# Nanobody substitutions against a Vibrio PRD domain-containing protein

The target is a PRD domain-containing protein from Vibrio, and the sequence shown may be a single domain of it. The site is mostly helical, with nonpolar side chains set among acidic and basic ones. The binder is a 113-residue nanobody. All structures and binding effects here are computed rather than measured, and may be mistaken.

Target sequence: MVETMKERMKMLLKAGVISQCAHNIALMATEALEKEWVVDIQSDQVQMAMTHFARAIDRIQLGNEISEGLDSEIFAEIKEDECYPLIQAMNKKLCDFTKIETIPDAENSFFISNLYAMYLERT

Starting binder: EVQLVESGGGVVQPGGSLRLSCVASRISSGLIYSAWYRQTPGNQRDWLATIDYLGFALYADSVKGRFTVSRDNAKNTVYLQMNSLRPEDTALYYCRDGLRGYWGQGTLVTVSS

Structure prediction before any mutation:
Amino acid sequence: MVETMKERMKMLLKAGVISQCAHNIALMATEALEKEWVVDIQSDQVQMAMTHFARAIDRIQLGNEISEGLDSEIFAEIKEDECYPLIQAMNKKLCDFTKIETIPDAENSFFISNLYAMYLERT
Amino acid sequence: EVQLVESGGGVVQPGGSLRLSCVASRISSGLIYSAWYRQTPGNQRDWLATIDYLGFALYADSVKGRFTVSRDNAKNTVYLQMNSLRPEDTALYYCRDGLRGYWGQGTLVTVSS
């Protein structure tokens, strides 16, 4: 049985895997994706992407951001896709929810790749 | 072109173990996400586990504690270690590339006494 996004985020919060702040932001991001991209927010892909997003927010806020981002050749491929402006727009919206002034490039590259993967799945 | 090749399936007795492998041919080597699914005849594919580039994994409740997903980025390979197998685990097992949604051809696991 597929767990709901709310149940997944609650379990991660109770287990101490994510903070309350990250939990709330991930649910906001989920809602935006559901409304604007009409993705299946109950899918394992969206649940994993939002889990990654939440965990990354906590890493950034603790000063433990990753140092190595997405492979440059793969990232270039994403940037060359015609859908990239739509990916960028959603990325900006979700990152704005975090209230983090500057998202480290390495972390943001994985945010973008996760959004790209979700966008491809919907089509 | 990306190809995913699953291997490691076979026939095993209840309580036994198997380790499945998924090798990506090139670009989609699981750098973002790799996921395992299984399918029985007449049913949709069931999600089992997902692992991200950093090694963080999520599991379906039905396999939590029995299955472990892992990855070797140097080999472009993702593994599914299946322990304490039950007849209900009999299925065709697929890996999926999380970046572009590619599927492998599947590897059959049969658990029977």

Numbering runs sequentially along each chain and follows no antibody scheme. Substituted positions always belong to the binder. In the starting model, CDR2 lies against target M48, T51, H52 and R55, CDR3 reaches target E77, Y116 and E121, and the framework meets target D44.

## Trial 1: position 58

The substitution is L to A at position 58 in CDR2, where the leucine rests against target R8 and M48. The variant's predicted affinity comes out far behind that of the starting design. No reliable binding arrangement emerges. A methyl group probably cannot cover the nonpolar surface that leucine reaches.

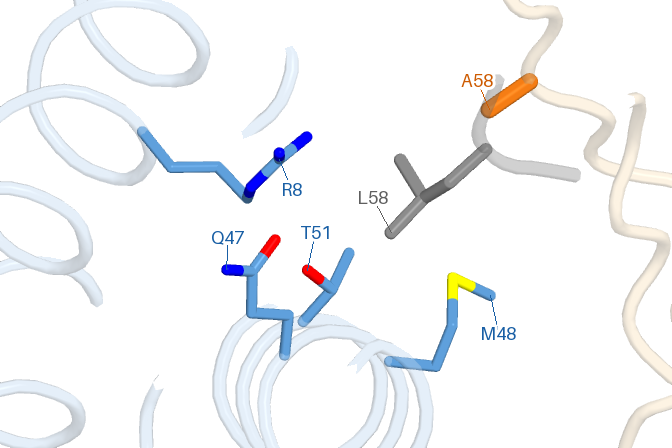
L to A at position 58 near target R8, Q47, M48 and T51, with the old side chain gray, the new one orange and target residues blue. Throughout, dashed lines are the polar contacts of just the one model drawn; only those that persist from model to model count as bonds in the text.

## Trial 2: positions 56 and 98

This trial pairs F to V at position 56 in CDR2 with G to W at position 98 in CDR3. F56 lies against target V17, M48, T51 and R55, while G98 grazes target Q45 and A117. With both, the modelled hold on the target loosens greatly. The binder cannot be placed with confidence. Lost ring packing or crowding by tryptophan could each be responsible.

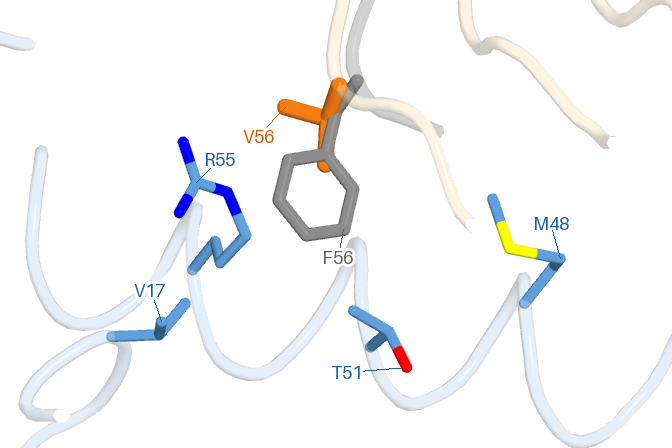
F to V at position 56, with target V17, M48, T51 and R55.

## Trial 3: positions 58 and 99

The substitutions are L to H at position 58, beside target R8 and M48, and L to M at position 99 in CDR3, beside target S113 and Y116. The complex is predicted to be much looser than with the starting design, and its geometry is uncertain. A polar histidine may suit the leucine's place poorly, but the methionine's share cannot be separated.

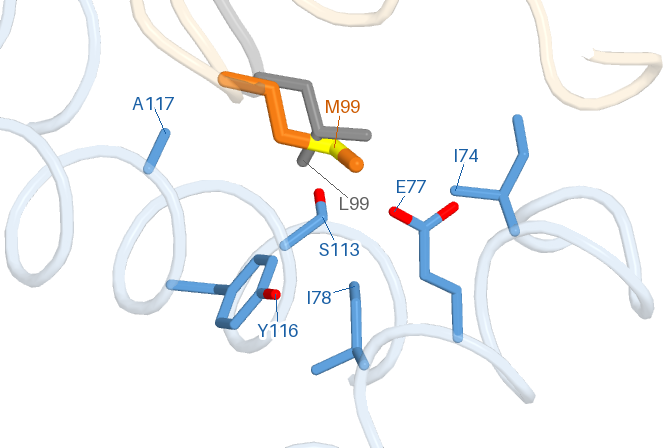
L to M at position 99, with target I74, E77, I78, S113, Y116 and A117.

## Trial 4: position 56

Here F to Y at position 56 adds a hydroxyl to the ring that meets target V17, M48, T51 and R55. Predicted binding is diminished. Tyrosine keeps the other partners but loses target V17, and binder I32 loosens from target F110. The hydroxyl may be unwelcome near the nonpolar valine. The starting design remains the best so far.

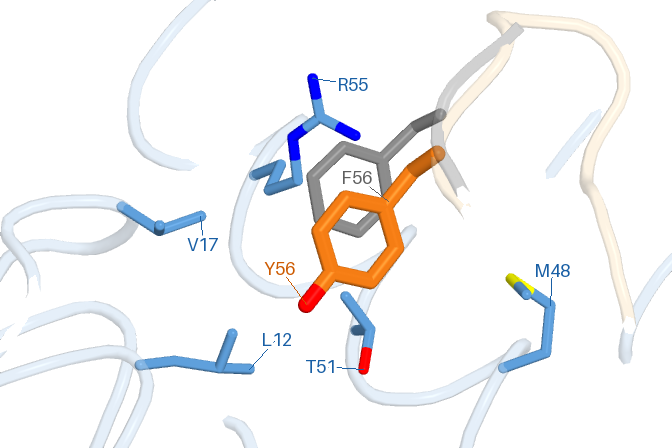
F to Y at position 56, with target L12, V17, M48, T51 and R55.

## Trial 5: positions 26 and 53

R to Y at position 26 in CDR1 accompanies Y to N at position 53 in CDR2. R26 has no lasting target contact, and Y53 leans on target F110. The variant is predicted to engage the target more tightly than the starting design does. Y26 also has no regular partner, N53 still meets target F110, and binder I32 loses its packing with target L70. These contacts do not explain the gain. Both substitutions are carried forward.

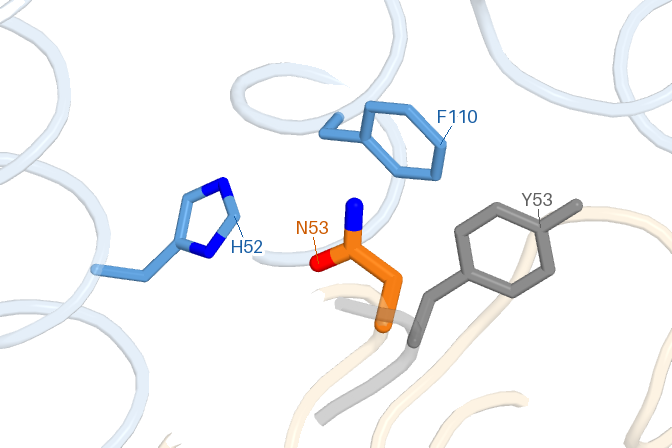
Y to N at position 53, with target H52 and F110.

## Trial 6: positions 32 and 54

The substitutions are I to V at position 32 in CDR1, which now only brushes target F110, and L to D at position 54 in CDR2, which rests on target I66. Predicted affinity comes out ahead of the best design so far. V32 makes only light contact, whereas D54 forms salt bridges with target R55 and R59, and binder D52 settles against target M48 and H52. Charge pairing is the likely benefit, although valine may contribute. Both are kept.

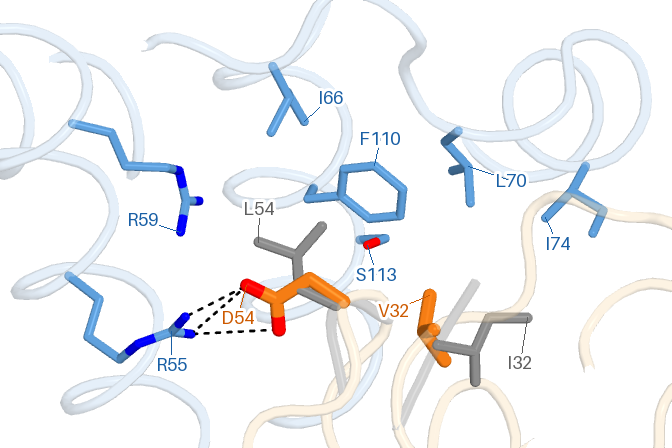
I to V at position 32 and L to D at position 54, with target R55, R59, I66, L70, I74, F110 and S113.

## Trial 7: positions 33 and 50

Y to F at position 33 in CDR1 and T to V at position 50 in CDR2 each remove a hydroxyl from a residue touching target M48. The predicted hold loosens. Both new residues still meet M48, and F33 adds target Q45, but binder D52, F56 and L99 lose packing with target M48, T51 and Y116, respectively. The pair may reseat the loops less favorably.

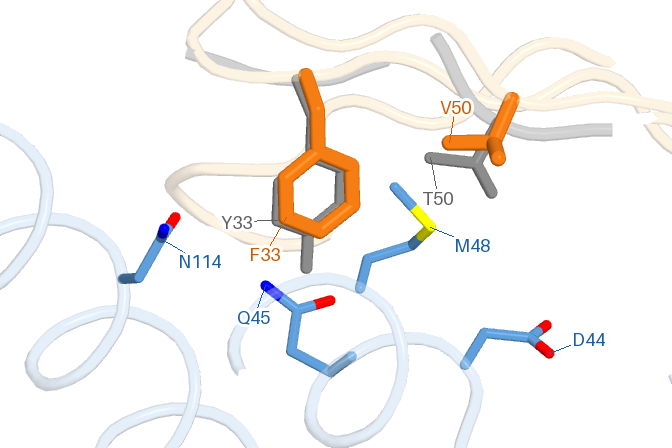
Y to F at position 33 and T to V at position 50, with target D44, Q45, M48 and N114.

## Trial 8: position 56

F to W at position 56 enlarges the ring, which now sits against target V17, T51 and R55. The complex is expected to be looser than with the best design so far. Tryptophan keeps these partners and adds target M48, but binder L58 loses M48. Together with the tyrosine result, this suggests a space that fits phenylalanine and gains nothing from extra bulk.

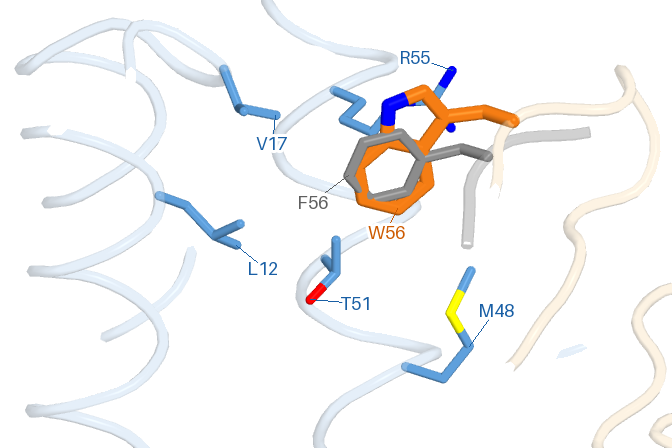
F to W at position 56, with target L12, V17, M48, T51 and R55.

## Trial 9: position 50

Here T to Q at position 50 lengthens a side chain lying against target M48. Predicted binding is greatly diminished. Glutamine still reaches M48, but binder D52 and L58 no longer do, and binder F56 leaves target T51. The longer polar side chain probably displaces its neighbors.

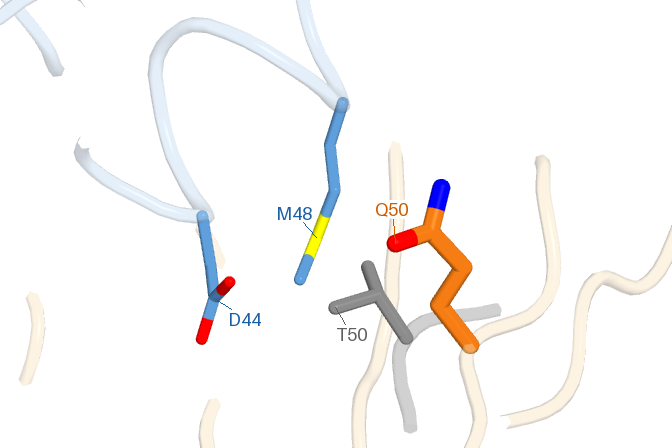
T to Q at position 50, with target D44 and M48.

## Trial 10: position 54

D to T at position 54 replaces the carboxylate paired with target R55 and R59. In the model, the variant engages the target less tightly than the best design so far. Threonine offers only a hydrogen bond to R55, and binder D52 loses its hydrogen bond to target H52. A neutral hydroxyl appears to be an incomplete substitute for negative charge.

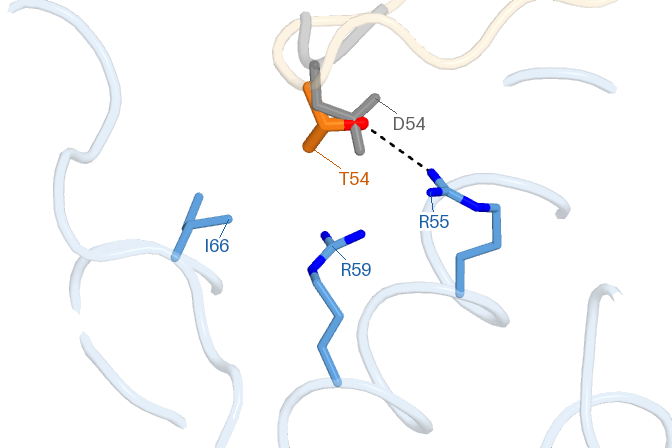
D to T at position 54, with target R55, R59 and I66.

## Trial 11: positions 96 and 100

This trial combines R to N at position 96 with R to Y at position 100. These CDR3 arginines form salt bridges with target E121 and E77, respectively. Predicted affinity falls far behind the best design so far. N96 finds no stable partner, Y100 hydrogen-bonds to E77, and binder L99 trades target Y116 for S113. Lost charge pairing is the likely cause, though each position's share is unknown.

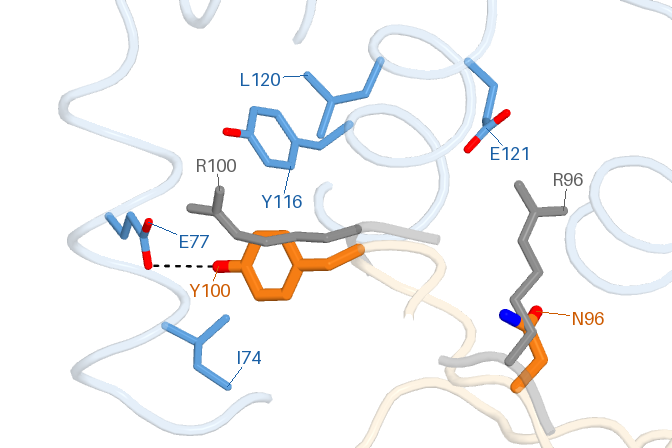
R to N at position 96 and R to Y at position 100, with target I74, E77, Y116, L120 and E121.

## Trial 12: positions 52 and 54

The CDR2 substitutions are D to A at position 52 and D to Y at position 54. Binder D52 touches target M48, hydrogen-bonds to target H52 and pairs with target R55, while D54 pairs with target R55 and R59. The computed hold loosens. The binder shifts, leaving A52 just in reach of M48 and Y54 against target H52 and F110, with a hydrogen bond to target N114. Binder Y37 also parts from target D44. The new contacts apparently do not repay the lost ones.

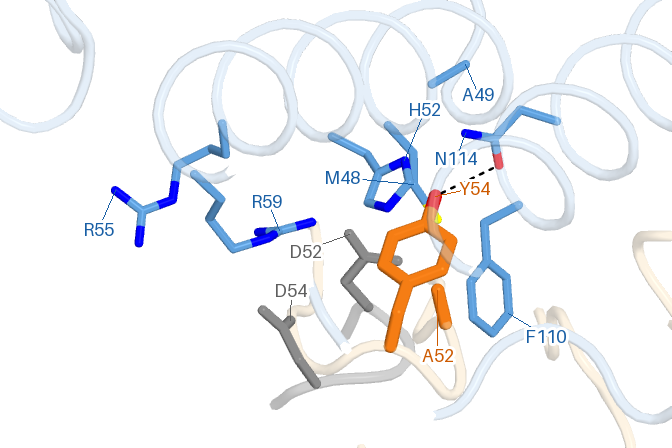
D to A at position 52 and D to Y at position 54, with target M48, A49, H52, R55, R59, F110 and N114.

## Trial 13: position 52

D to I at position 52 replaces only the aspartate that meets target M48, H52 and R55. The complex is predicted to be much looser than with the best design so far. Isoleucine lies against target T51 and H52 but can make neither the hydrogen bond nor the salt bridge, which probably explains the loss.

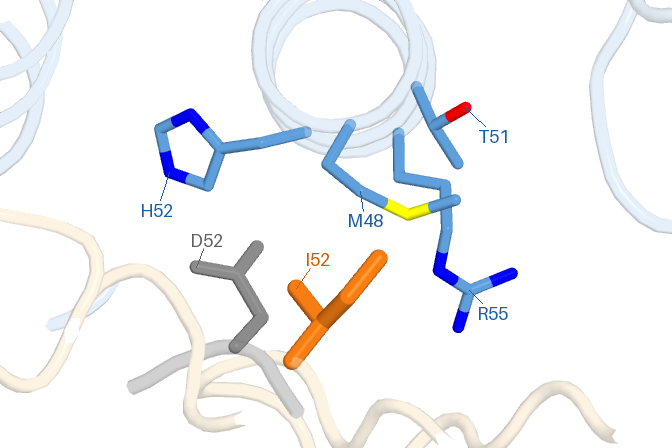
D to I at position 52, with target M48, T51, H52 and R55.

## Trial 14: positions 99 and 100

Here L to D at position 99 joins R to L at position 100. L99 now nestles among target I74, I78 and Y116, and R100 pairs with target E77. Predicted binding is sharply diminished, and no dependable placement is found. The pair puts charge on a nonpolar patch and removes a glutamate's partner, and either could be costly.

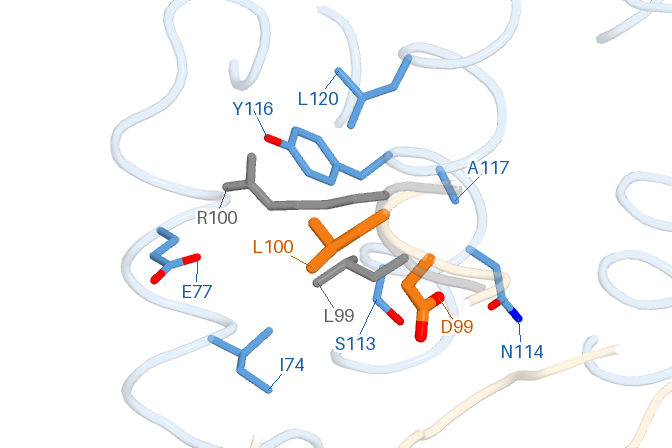
L to D at position 99 and R to L at position 100, laid onto the earlier design's pose, with target I74, E77, S113, N114, Y116, A117 and L120.

## Trial 15: position 98

G to F at position 98 adds a ring where glycine skims target A117. The variant is expected to engage the target less tightly than the best design so far. F98 reaches target D44, Q45 and M48, but binder D52 and L58 lose M48, and binder L99 loses target Y116. The ring seems to gain contact at the expense of existing packing.

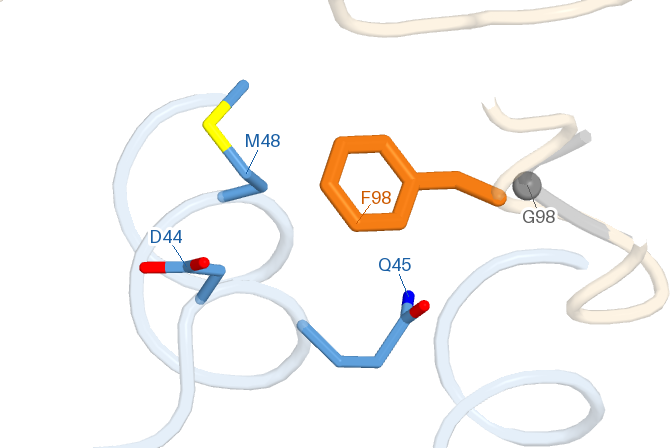
G to F at position 98, with target D44, Q45 and M48.

## Trial 16: position 100

R to V at position 100 replaces the partner of target E77. Predicted affinity comes out far behind the best design so far. Valine only grazes target L120, and binder L99 again loses target Y116. This single substitution suggests that the arginine's charge and reach help hold CDR3 in place.

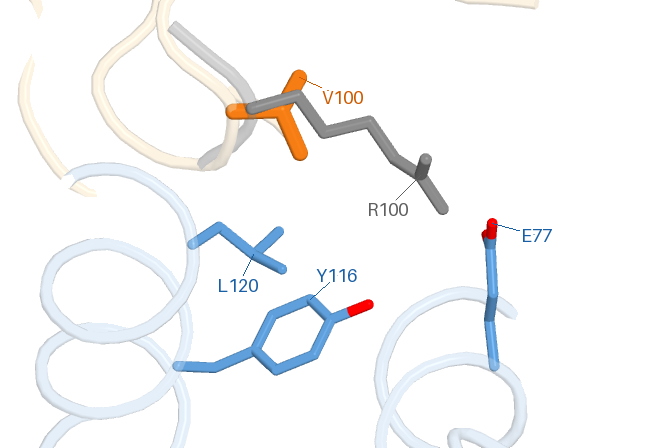
R to V at position 100, with target E77, Y116 and L120.

## Trial 17: positions 52 and 54

D to V at position 52 and D to Y at position 54 replace the aspartates facing target H52, R55 and R59. The predicted hold loosens greatly, and the binder's position cannot be trusted. Only position 52 differs from trial 12, so a branched nonpolar residue there seems less tolerable than alanine, in keeping with the isoleucine result.

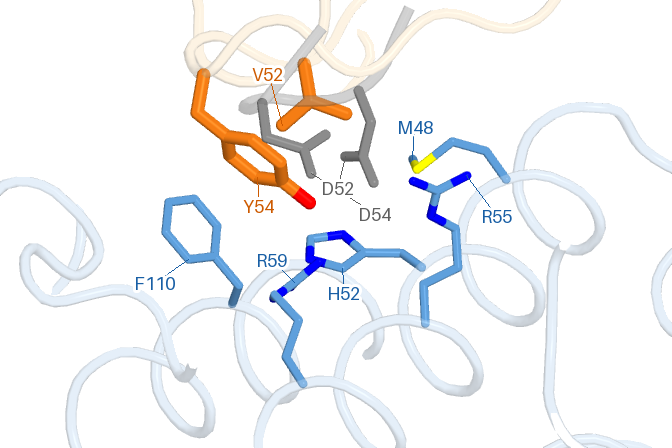
D to V at position 52 and D to Y at position 54, with target M48, H52, R55, R59 and F110.

## Trial 18: position 33

The substitution is Y to P at position 33, where the tyrosine rests on target M48. The complex is predicted to be tighter than with the best design so far. Proline makes no persistent target contact, and binder Y37 loses some packing with target D44, so the contacts do not account for the gain. Proline may stiffen the end of CDR1 or relieve crowding. It is carried forward.

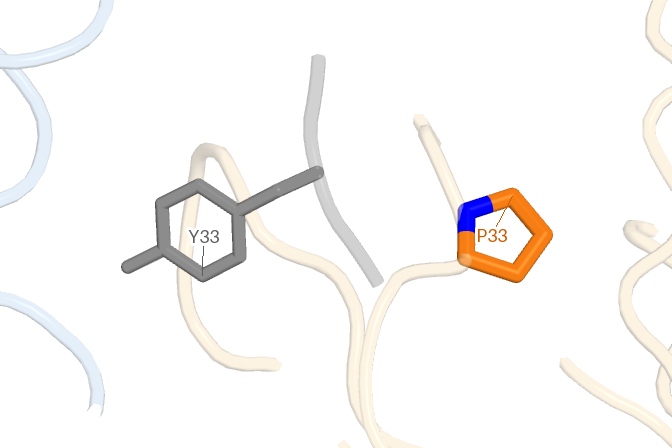
Y to P at position 33, with the old binder laid onto the new pose and no target residue close enough to be drawn.

## Trial 19: positions 29 and 54

Here S to A at position 29 in CDR1 accompanies D to N at position 54. S29 has no regular target partner, while D54 pairs with target R55 and R59. Predicted binding is greatly diminished. A29 brushes target I74, N54 only skims target R59 and I66, and binder D52 loses its own salt bridge to R55. The missing charge is the likelier cause, given trial 10, but alanine is not tested alone.

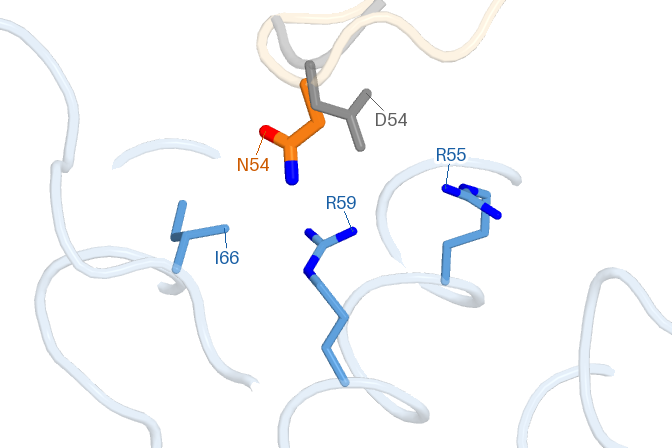
D to N at position 54, with target R55, R59 and I66.

## The best design and what the target favors

The best design overall is that of trial 18, carrying Y26, V32, P33, N53 and D54. It is predicted to bind far better than the starting design, and its interface is modelled with confidence.

Final binder: EVQLVESGGGVVQPGGSLRLSCVASYISSGLVPSAWYRQTPGNQRDWLATIDNDGFALYADSVKGRFTVSRDNAKNTVYLQMNSLRPEDTALYYCRDGLRGYWGQGTLVTVSS

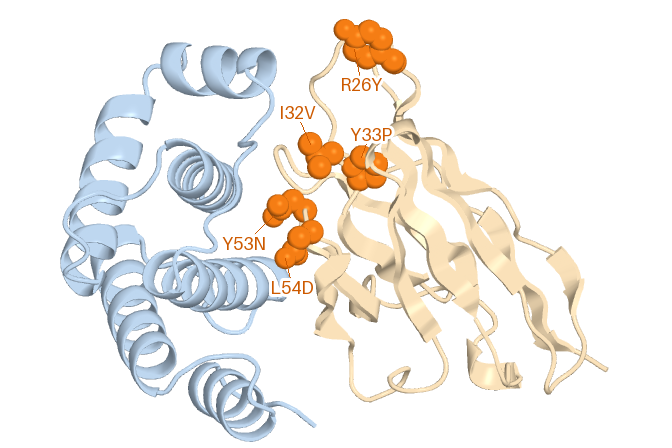
The whole final complex, with the target pale blue, the binder pale orange and side chains that differ from the start as orange spheres.

The predictions favor matched charges on both loops that carry the interface. In CDR2, aspartates at binder positions 52 and 54 serve target H52, R55 and R59. In CDR3, arginine at position 100 serves target E77, and arginine at 96 pairs with target E121, though it is never changed alone.

They also favor closely fitted packing: a compact threonine at binder position 50 and leucine at 58 against target M48, and phenylalanine at 56 against target V17, T51 and R55. Binder L99 rests on target Y116, and binder N53 meets target H52 and F110. Framework Y37 and W47 contact target D44, and framework D61 binds the target's N-terminal backbone, but these three are untested. Proline is preferred to tyrosine at position 33, for reasons that remain uncertain.

The predictions disfavor neutralizing the salt bridges, shrinking position 58 and adding bulk at 50, 56 or 98. Around target M48, a larger side chain repeatedly costs its neighbors their contacts.